The target is a PIN domain nuclease from Desulfurococcales. The site lies mostly on helices, with a loop and a little strand, and mixes hydrophobic and charged side chains.

Target sequence: MNKKDYQILLDTSFLLPFLGFKTDDIIINTLPKLRRYYLYYSDLSLLEALWKISKIVKKENLEIIIEGIRLIKKDLYHIRLDERAIEIAINLYMLGHKDLIDDLLYGIAISQDLMFLSIDRSLESFIKEHGYENVFIHPEEIE

The binder is a nanobody of 112 residues, numbered sequentially rather than by an antibody scheme.

Starting binder sequence: EVQLVESGGGLVQAGGSLRLSCVASGITSRLLFMAWYRQPPGNERDWVATILNNYKGYADSVKGRFTVSRDNAKNTLYLQMNSLEPEDTATYYCWDVDNRIWGQGTLVTVSS

The two are predicted to dock like this:
């Protein structure tokens, strides 16, 4: 088993519970199992999560969100966007996959040799159709 | 170092209730990312419930019957188990996800 099999980039949905927001039950079931892996987050996912909750966030949520960010920084490794990830993402976007944040997250996983944990199958299907490397891992594969 | 000690297990009749406690000791424990697991006799540990920040999640088999909660002042994680069934018979463990520490477990036996 190579080093990549233990290195996982989390998509945005996995950050939402840290910030105190409801998500699919499969995610909360999966998160405790992930502690045996090296887990990464991108500021792209954090921004997307904050954007999604911005429509419903209230003053009373602020303390919960700040504690969530502290926990994310404690429990997860930070990973930065690089030039190769951007190139991959723009190519996917021009080919027709119009979710730029997901494209960038995929690009990071490829560029930095990580598995990409997601519950959405749309991008996985798209990259397979276009001959790209499949680095996706799904909750049911986590043990 | 963080240490977890479960208590509150025992023998209970079907339909009954128990409250399990998991007391954490250790300077760095904030109980922000904790889980309950259970190990039925002769089986592997199964996920029961998770508390992460203020979010709570439950396995389908216990949803609506079990409630996880946290009292930070007492450094204690709770599992309130209602409407117990014989298939809930197991050793229950608390798991500190951040520190990767298991408690010793507390046995729950539900008689029919």
């Amino acid at each position: 088993m190579n080093k990549k099999d233990y290195q996982i980039l989390l998509d945005t949905s996995f950050l939402l519970p840290f910030l105190g927001f409801k998500t699919d039950d499969i995610i909360i079931n999966t998160l405790p199992k992930l502690r045996r892996y090296y887990l990464y987050y991108s500021d792209l996912s954090l921004l997307e999560a904050l954007w999604k909750i911005s429509k419903i966030v209230k003053k009373e949520n602020l303390e919960i969100i700040i504690e969530g960010i502290r926990l994310i920084k404690k429990d997860l490794y930070h990973i930065r966007l690089d030039e190769r990830a951007i190139e991959i993402a723009i190519n996917l976007y021009m080919l027709g996959h119009k979710d730029l944040i997901d494209d960038l997250l995929y690009g990071i996983a490829i560029s930095q040799d990580l598995m990409f944990l997601s519950i959405d199958r749309s991008l996985e299907s798209f990259i397979k159709e276009h001959g790209y490397e499949n680095v996706f891992i799904h909750p049911e594969e986590i043990e | 170092e963080v240490q977890l000690v479960e208590s509150g297990g025992g023998l209970v009749q079907a339909g009954g209730s128990l409250r399990l406690s998991c007391v954490a000791s250790g300077i760095t424990s904030r109980l922000l990312f904790m889980a309950w697991y259970r190990q039925p006799p002769g089986n592997e540990r199964d996920w029961v419930a998770t508390i992460l920040n203020n979010y709570k999640g439950y396995a389908d088999s216990v949803k609506g019957r079990f409630t996880v909660s946290r009292d930070n002042a007492k450094n204690t994680l709770y599992l309130q188990m209602n409407s117990l069934e014989p298939e809930d018979t197991a050793t229950y463990y608390c798991w500190d996800v951040d520190n990767r520490i298991w408690g010793q477990g507390t046995l729950v036996t539900v008689s029919s």

All structures and effects described here are model predictions, untested by experiment. Each mutant carries one binder swap and is compared with the parent sequence, meaning the best design so far.

## Mutant 1: p.Phe33Leu

The sequence containing p.Phe33Leu is predicted to bind more loosely. Phe33, in CDR1, rests against target Phe18, while the leucine mutant cannot be placed reliably. The aromatic ring may supply packing that leucine cannot.

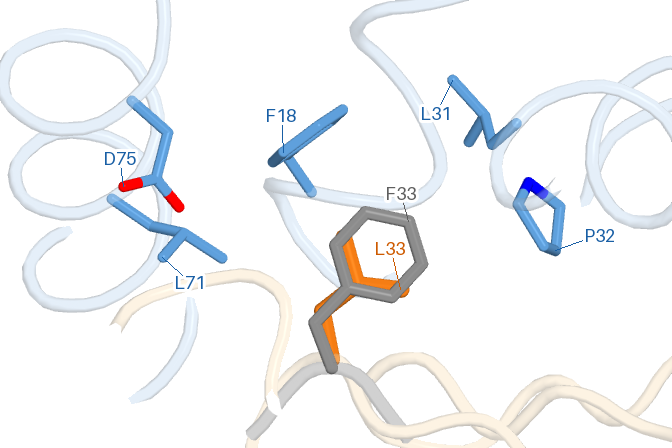
p.Phe33Leu, with the old side chain in gray, the new in orange, and target residues including Phe18 in blue. Throughout, dashed lines are the polar contacts of just the one model drawn; the text counts only contacts that most of the models share.

## Mutant 2: p.Arg30Pro

According to the prediction, p.Arg30Pro binds about as well as the parent sequence. In CDR1, Arg30 forms a salt bridge with target Glu67 but lies near the positive target Arg70. Proline makes no lasting contact, so attraction and repulsion may have roughly cancelled.

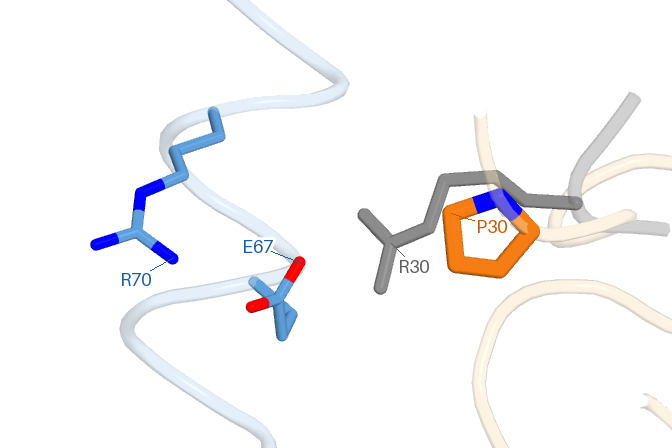
p.Arg30Pro with target Glu67 and Arg70.

## Mutant 3: p.Arg30Glu

For p.Arg30Glu, the computed effect on binding is neutral. Reversing the charge removes the bridge to target Glu67, and glutamate finds no stable partner, even in target Arg70.

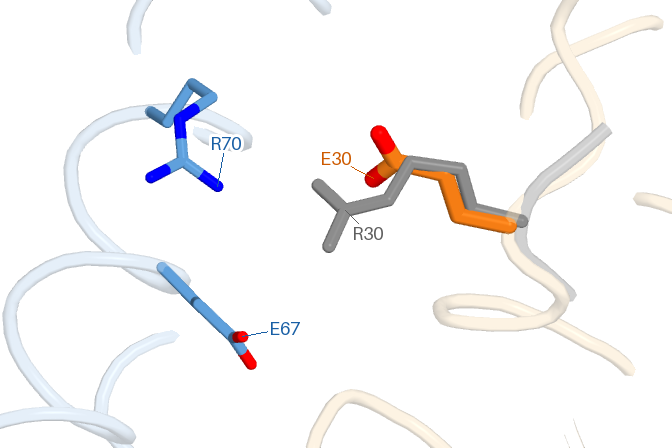
p.Arg30Glu with target Glu67 and Arg70.

## Mutant 4: p.Arg100Thr

Calculations indicate that p.Arg100Thr is roughly neutral toward complex formation. Arg100, in CDR3, hydrogen-bonds to the backbone of target Arg35, whereas threonine has no persistent contact. That bond appears dispensable.

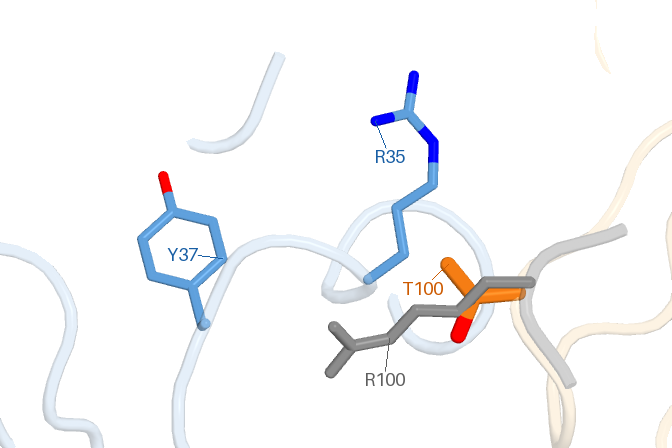
p.Arg100Thr with target Arg35 and Tyr37.

## Mutant 5: p.Arg30Asn

The sequence containing p.Arg30Asn is expected to bind about as tightly as before. Uncharged asparagine gives up the bridge to target Glu67 without replacing it, again suggesting that the bridge adds little.

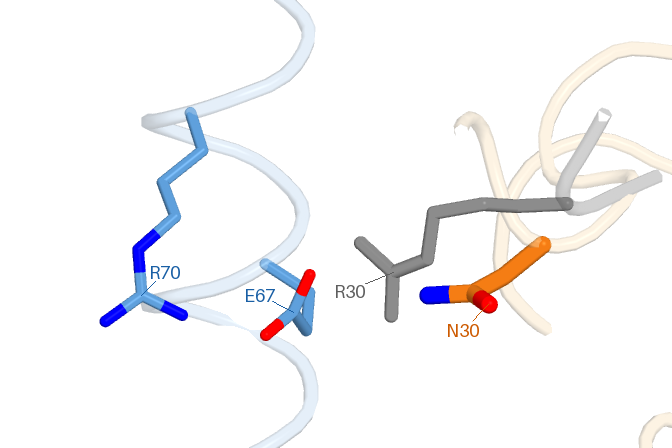
p.Arg30Asn with target Glu67 and Arg70.

## Mutant 6: p.Arg30Lys

The p.Arg30Lys mutant is predicted to bind much like the parent sequence. Lysine keeps the charge but only leans on target Glu67. Binder Leu32 and Trp47 gain packing on target Glu67 and Lys33 respectively, while binder Asn53 loses its bond to the target Ile64 backbone. Arg30 stays.

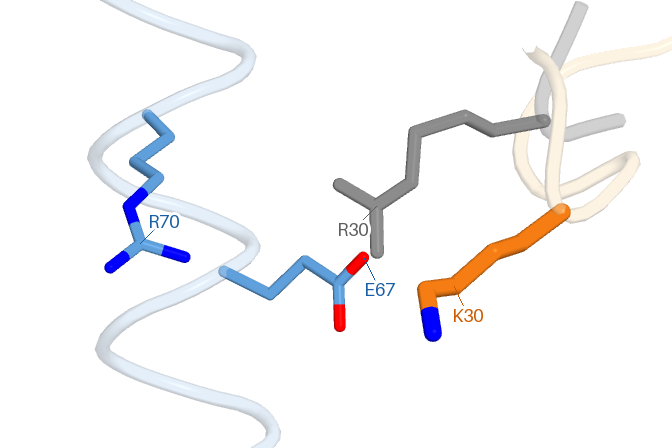
p.Arg30Lys with target Glu67 and Arg70.

## Mutant 7: p.Asn53Ser

For p.Asn53Ser, the modelled effect on binding is unfavorable. Asn53, in CDR2, hydrogen-bonds to the backbone at target Phe18 and Ile64. With serine, no dependable binding arrangement emerges, perhaps because its short hydroxyl side chain cannot span both.

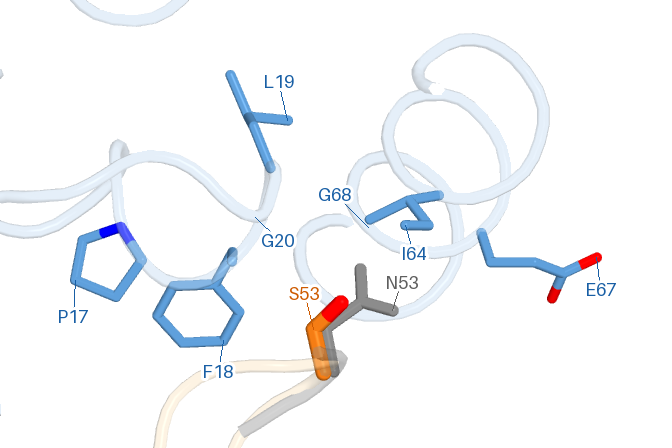
p.Asn53Ser with target residues including Phe18 and Ile64.

## Mutant 8: p.Leu52Tyr

Calculations indicate that p.Leu52Tyr disfavors complex formation. Leu52, in CDR2, sits against target Pro17 and Phe18. The tyrosine mutant's placement is uncertain, and a larger ring with a polar tip may fit this hydrophobic patch poorly.

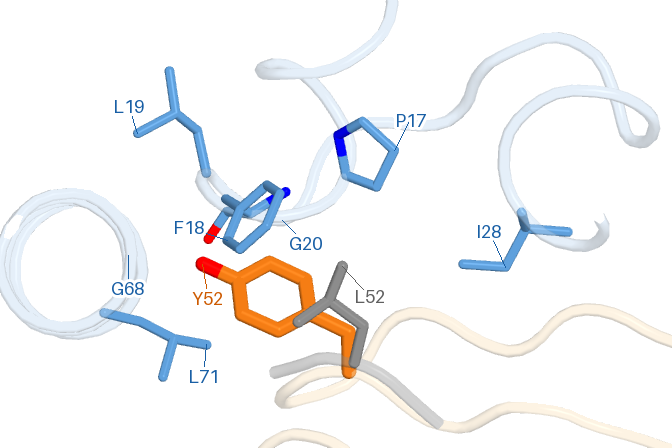
p.Leu52Tyr laid onto the parent's pose, with target residues including Pro17 and Phe18.

## Mutant 9: p.Val97Trp

The sequence containing p.Val97Trp is predicted to bind far more tightly. Val97, in CDR3, has no consistent contact, but tryptophan reaches target Leu34 and Arg35, and binder Leu32 gains packing on target Glu67. The broad indole ring probably covers surface that valine leaves bare. This mutant becomes the parent sequence.

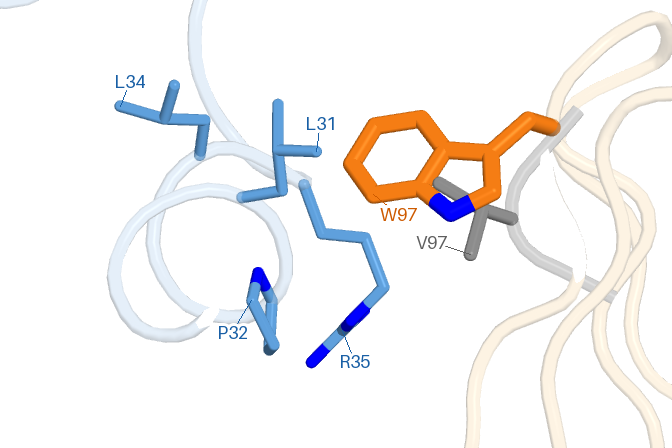
p.Val97Trp with target Leu31, Pro32, Leu34 and Arg35.

## Mutant 10: p.Leu52Val

According to the prediction, p.Leu52Val binds worse than the parent sequence. The shorter valine keeps target Pro17 but loses Phe18. Binder Asn53 and Asn54 let go of target Ile64, and binder Arg100 of target Arg35. Added packing from binder Phe33 and Thr50 around target Pro32 does not compensate, suggesting that leucine's fit helps seat CDR2.

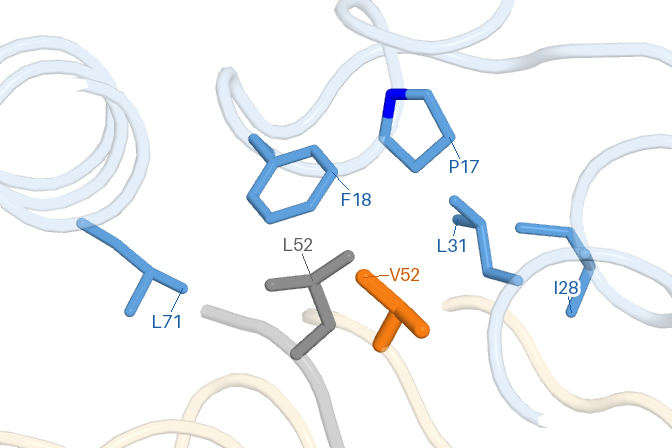
p.Leu52Val with target residues including Pro17 and Phe18.

## Mutant 11: p.Asn53Gly

For p.Asn53Gly, the computed effect on binding is unfavorable. Glycine loses the bonds to the target Phe18 and Ile64 backbone, and the binder shifts. Binder Asn54 leaves target Ile64, and framework Trp47 moves from target Pro32 to Ile28. Together with the serine result, this suggests that the asparagine amide anchors the loop.

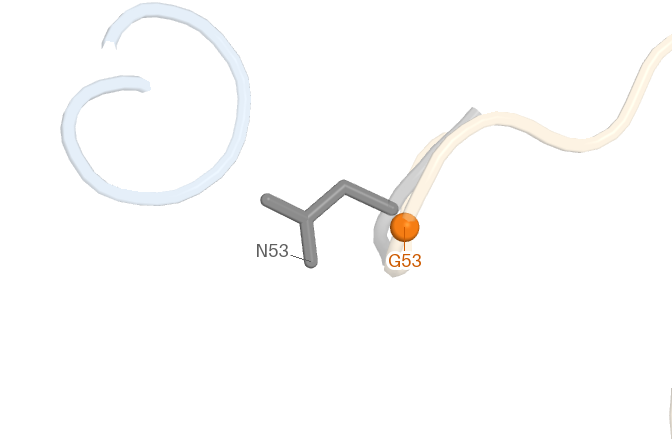
p.Asn53Gly, with the old binder laid onto the new pose and no target residue close enough to draw.

## Mutant 12: p.Asp98Pro

Calculations indicate that p.Asp98Pro strongly disfavors complex formation. Asp98, in CDR3, forms a salt bridge with target Lys74, though close to the negative target Asp75. Proline merely packs against target Leu71 and Lys74. Binder Arg100 trades its bond to target Arg35 for a bridge to Asp75, and binder Leu32 and Asn54 lose packing. Both the missing charge and a constrained backbone could contribute.

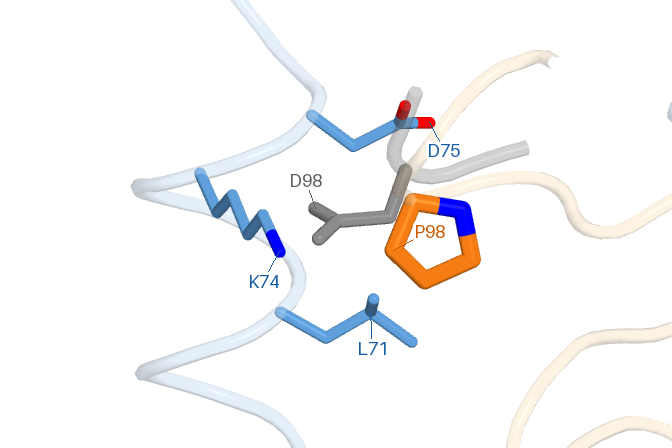
p.Asp98Pro with target Leu71, Lys74 and Asp75.

## Mutant 13: p.Tyr55Gln

The sequence containing p.Tyr55Gln is expected to bind more tightly. In the current parent, CDR2's Tyr55 touches target Ile28. Glutamine instead lies against target Pro17 and Lys22 and hydrogen-bonds to the Gly20 backbone, while binder Arg100 gains a bond to the target Asp75 backbone. A flexible amide plausibly suits the target loop's exposed backbone. The swap joins p.Val97Trp in the parent sequence.

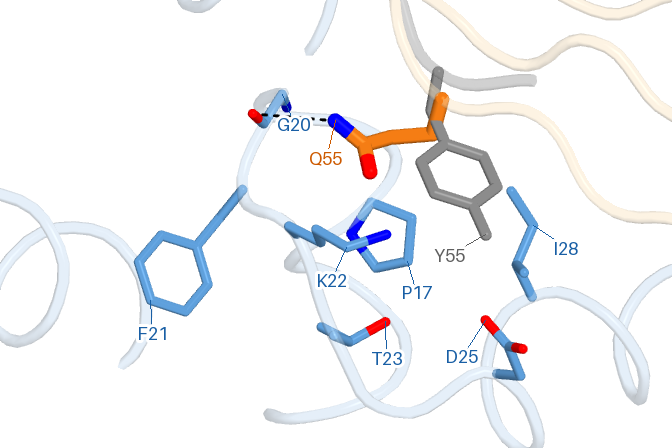
p.Tyr55Gln with target residues including Pro17, Gly20, Lys22 and Ile28.

## Mutant 14: p.Leu52Phe

The p.Leu52Phe mutant is predicted to bind far worse than the parent sequence. Phenylalanine keeps target Pro17 and Phe18 and adds Ile28 and Leu31, but binder Leu32 loses target Glu67 and Leu71. With gains elsewhere too, the contacts do not readily explain so large a drop. The ring may wedge the neighboring CDR1 out of place.

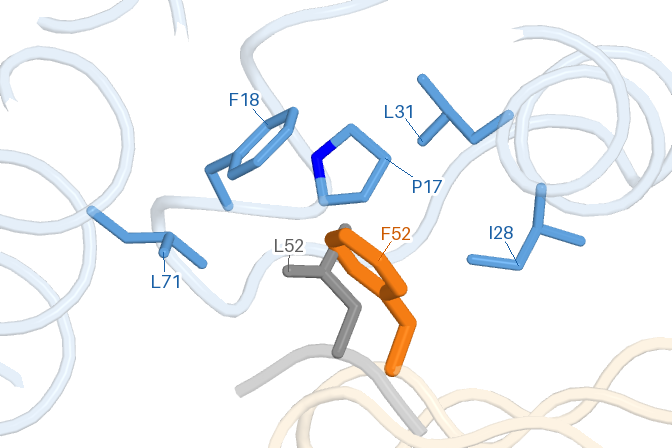
p.Leu52Phe with target Pro17, Phe18, Ile28, Leu31 and Leu71.

## Mutant 15: p.Leu52Arg

For p.Leu52Arg, the modelled effect on binding is strongly unfavorable. Leucine's packing on target Pro17 and Phe18 gives way to a complex too uncertain to interpret. A long, charged side chain is probably costly in this hydrophobic spot.

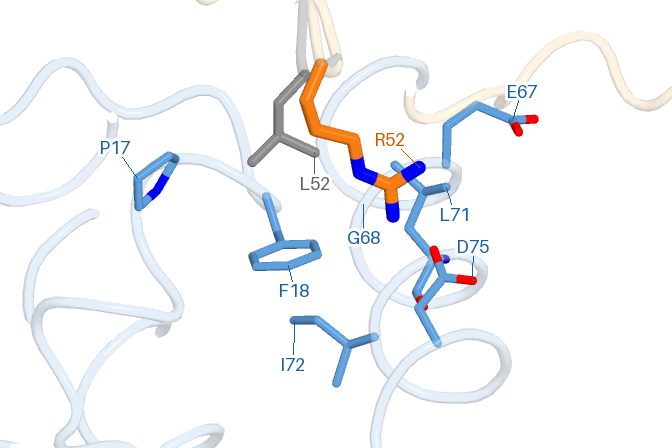
p.Leu52Arg laid onto the parent's pose, with target residues including Pro17 and Phe18.

## Mutant 16: p.Arg100Asp

Calculations indicate that p.Arg100Asp favors complex formation. Arg100's bond to the target Asp75 backbone is replaced by aspartate packing against target Arg35. Binder Phe33 moves from target Asp75 onto Leu31 and Pro32, and binder Gln55 gains target Phe21, while binder Tyr37 and Trp102 lose contacts. No salt bridge appears, but negative charge near Arg35 may help, consistent with uncharged threonine's neutral result in an earlier parent. The swap is carried forward.

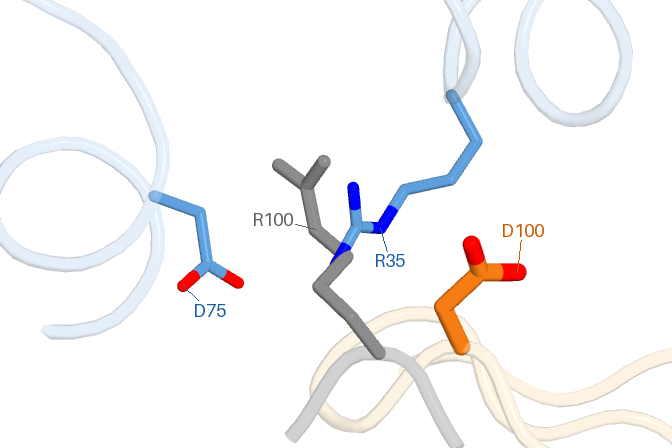
p.Arg100Asp with target Arg35 and Asp75.

## Mutant 17: p.Trp97Leu

The sequence containing p.Trp97Leu is predicted to bind far more loosely. By now Trp97 lies against target Pro32, Leu34, Arg35 and Leu39, hydrogen-bonds to target Asp75, and bonds to Arg35 through its own backbone. Leucine retains only Pro32, which binder Phe33 and Trp95 both lose. New polar links, from binder Asn99 to target Lys74 and binder Asp100 to target Arg35, do not make up for this. Like valine, leucine seems too small, and it lacks the indole's hydrogen-bond donor.

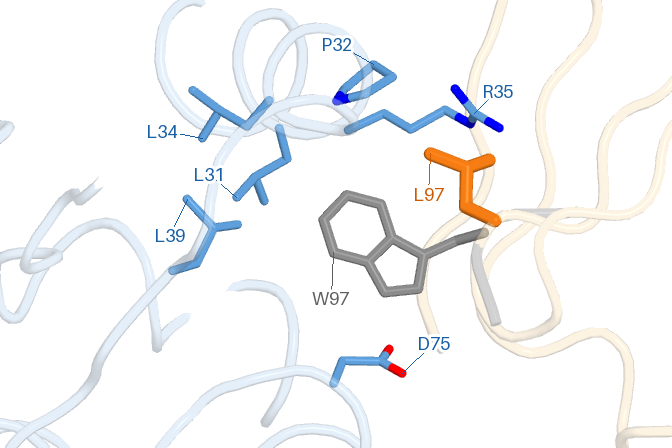
p.Trp97Leu with target residues including Pro32, Leu34, Arg35, Leu39 and Asp75.

## The resulting design

The best design overall is mutant 16, combining p.Val97Trp, p.Tyr55Gln and p.Arg100Asp. It is predicted to bind far better than the starting nanobody, with a confidently modelled interface.

Final binder sequence: EVQLVESGGGLVQAGGSLRLSCVASGITSRLLFMAWYRQPPGNERDWVATILNNQKGYADSVKGRFTVSRDNAKNTLYLQMNSLEPEDTATYYCWDWDNDIWGQGTLVTVSS

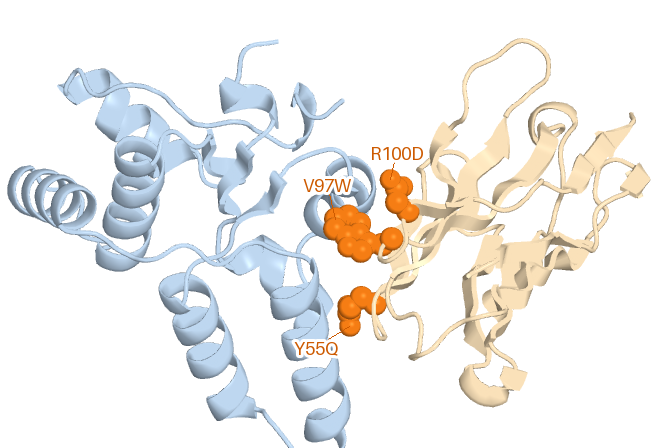
The final complex, with the target in pale blue, the binder in pale orange, and side chains changed by p.Tyr55Gln, p.Val97Trp and p.Arg100Asp as orange spheres.

## What this target wants

The predictions favor hydrophobic packing of closely matched size, supported by hydrogen bonds to the target backbone. Binder position 97 does best with tryptophan, covering the target from Pro32 to Leu39. Position 52 calls for leucine against target Pro17 and Phe18, and position 33 prefers phenylalanine beside target Phe18, Leu31 and Pro32.

Amides are favored at binder positions 53 and 55: asparagine for the backbone of target Phe18 and Ile64, and glutamine for that of Gly20. Aspartate suits position 98, opposite target Lys74, and position 100, beside target Arg35. Position 30 tolerates every swap tried, despite its salt bridge.

The predictions argue against smaller aliphatic residues at 33 or 97, serine or glycine at 53, proline at 98, and shorter, aromatic or positively charged replacements at 52. Extra contacts alone are a poor guide, since several mutants gain them and still lose predicted affinity.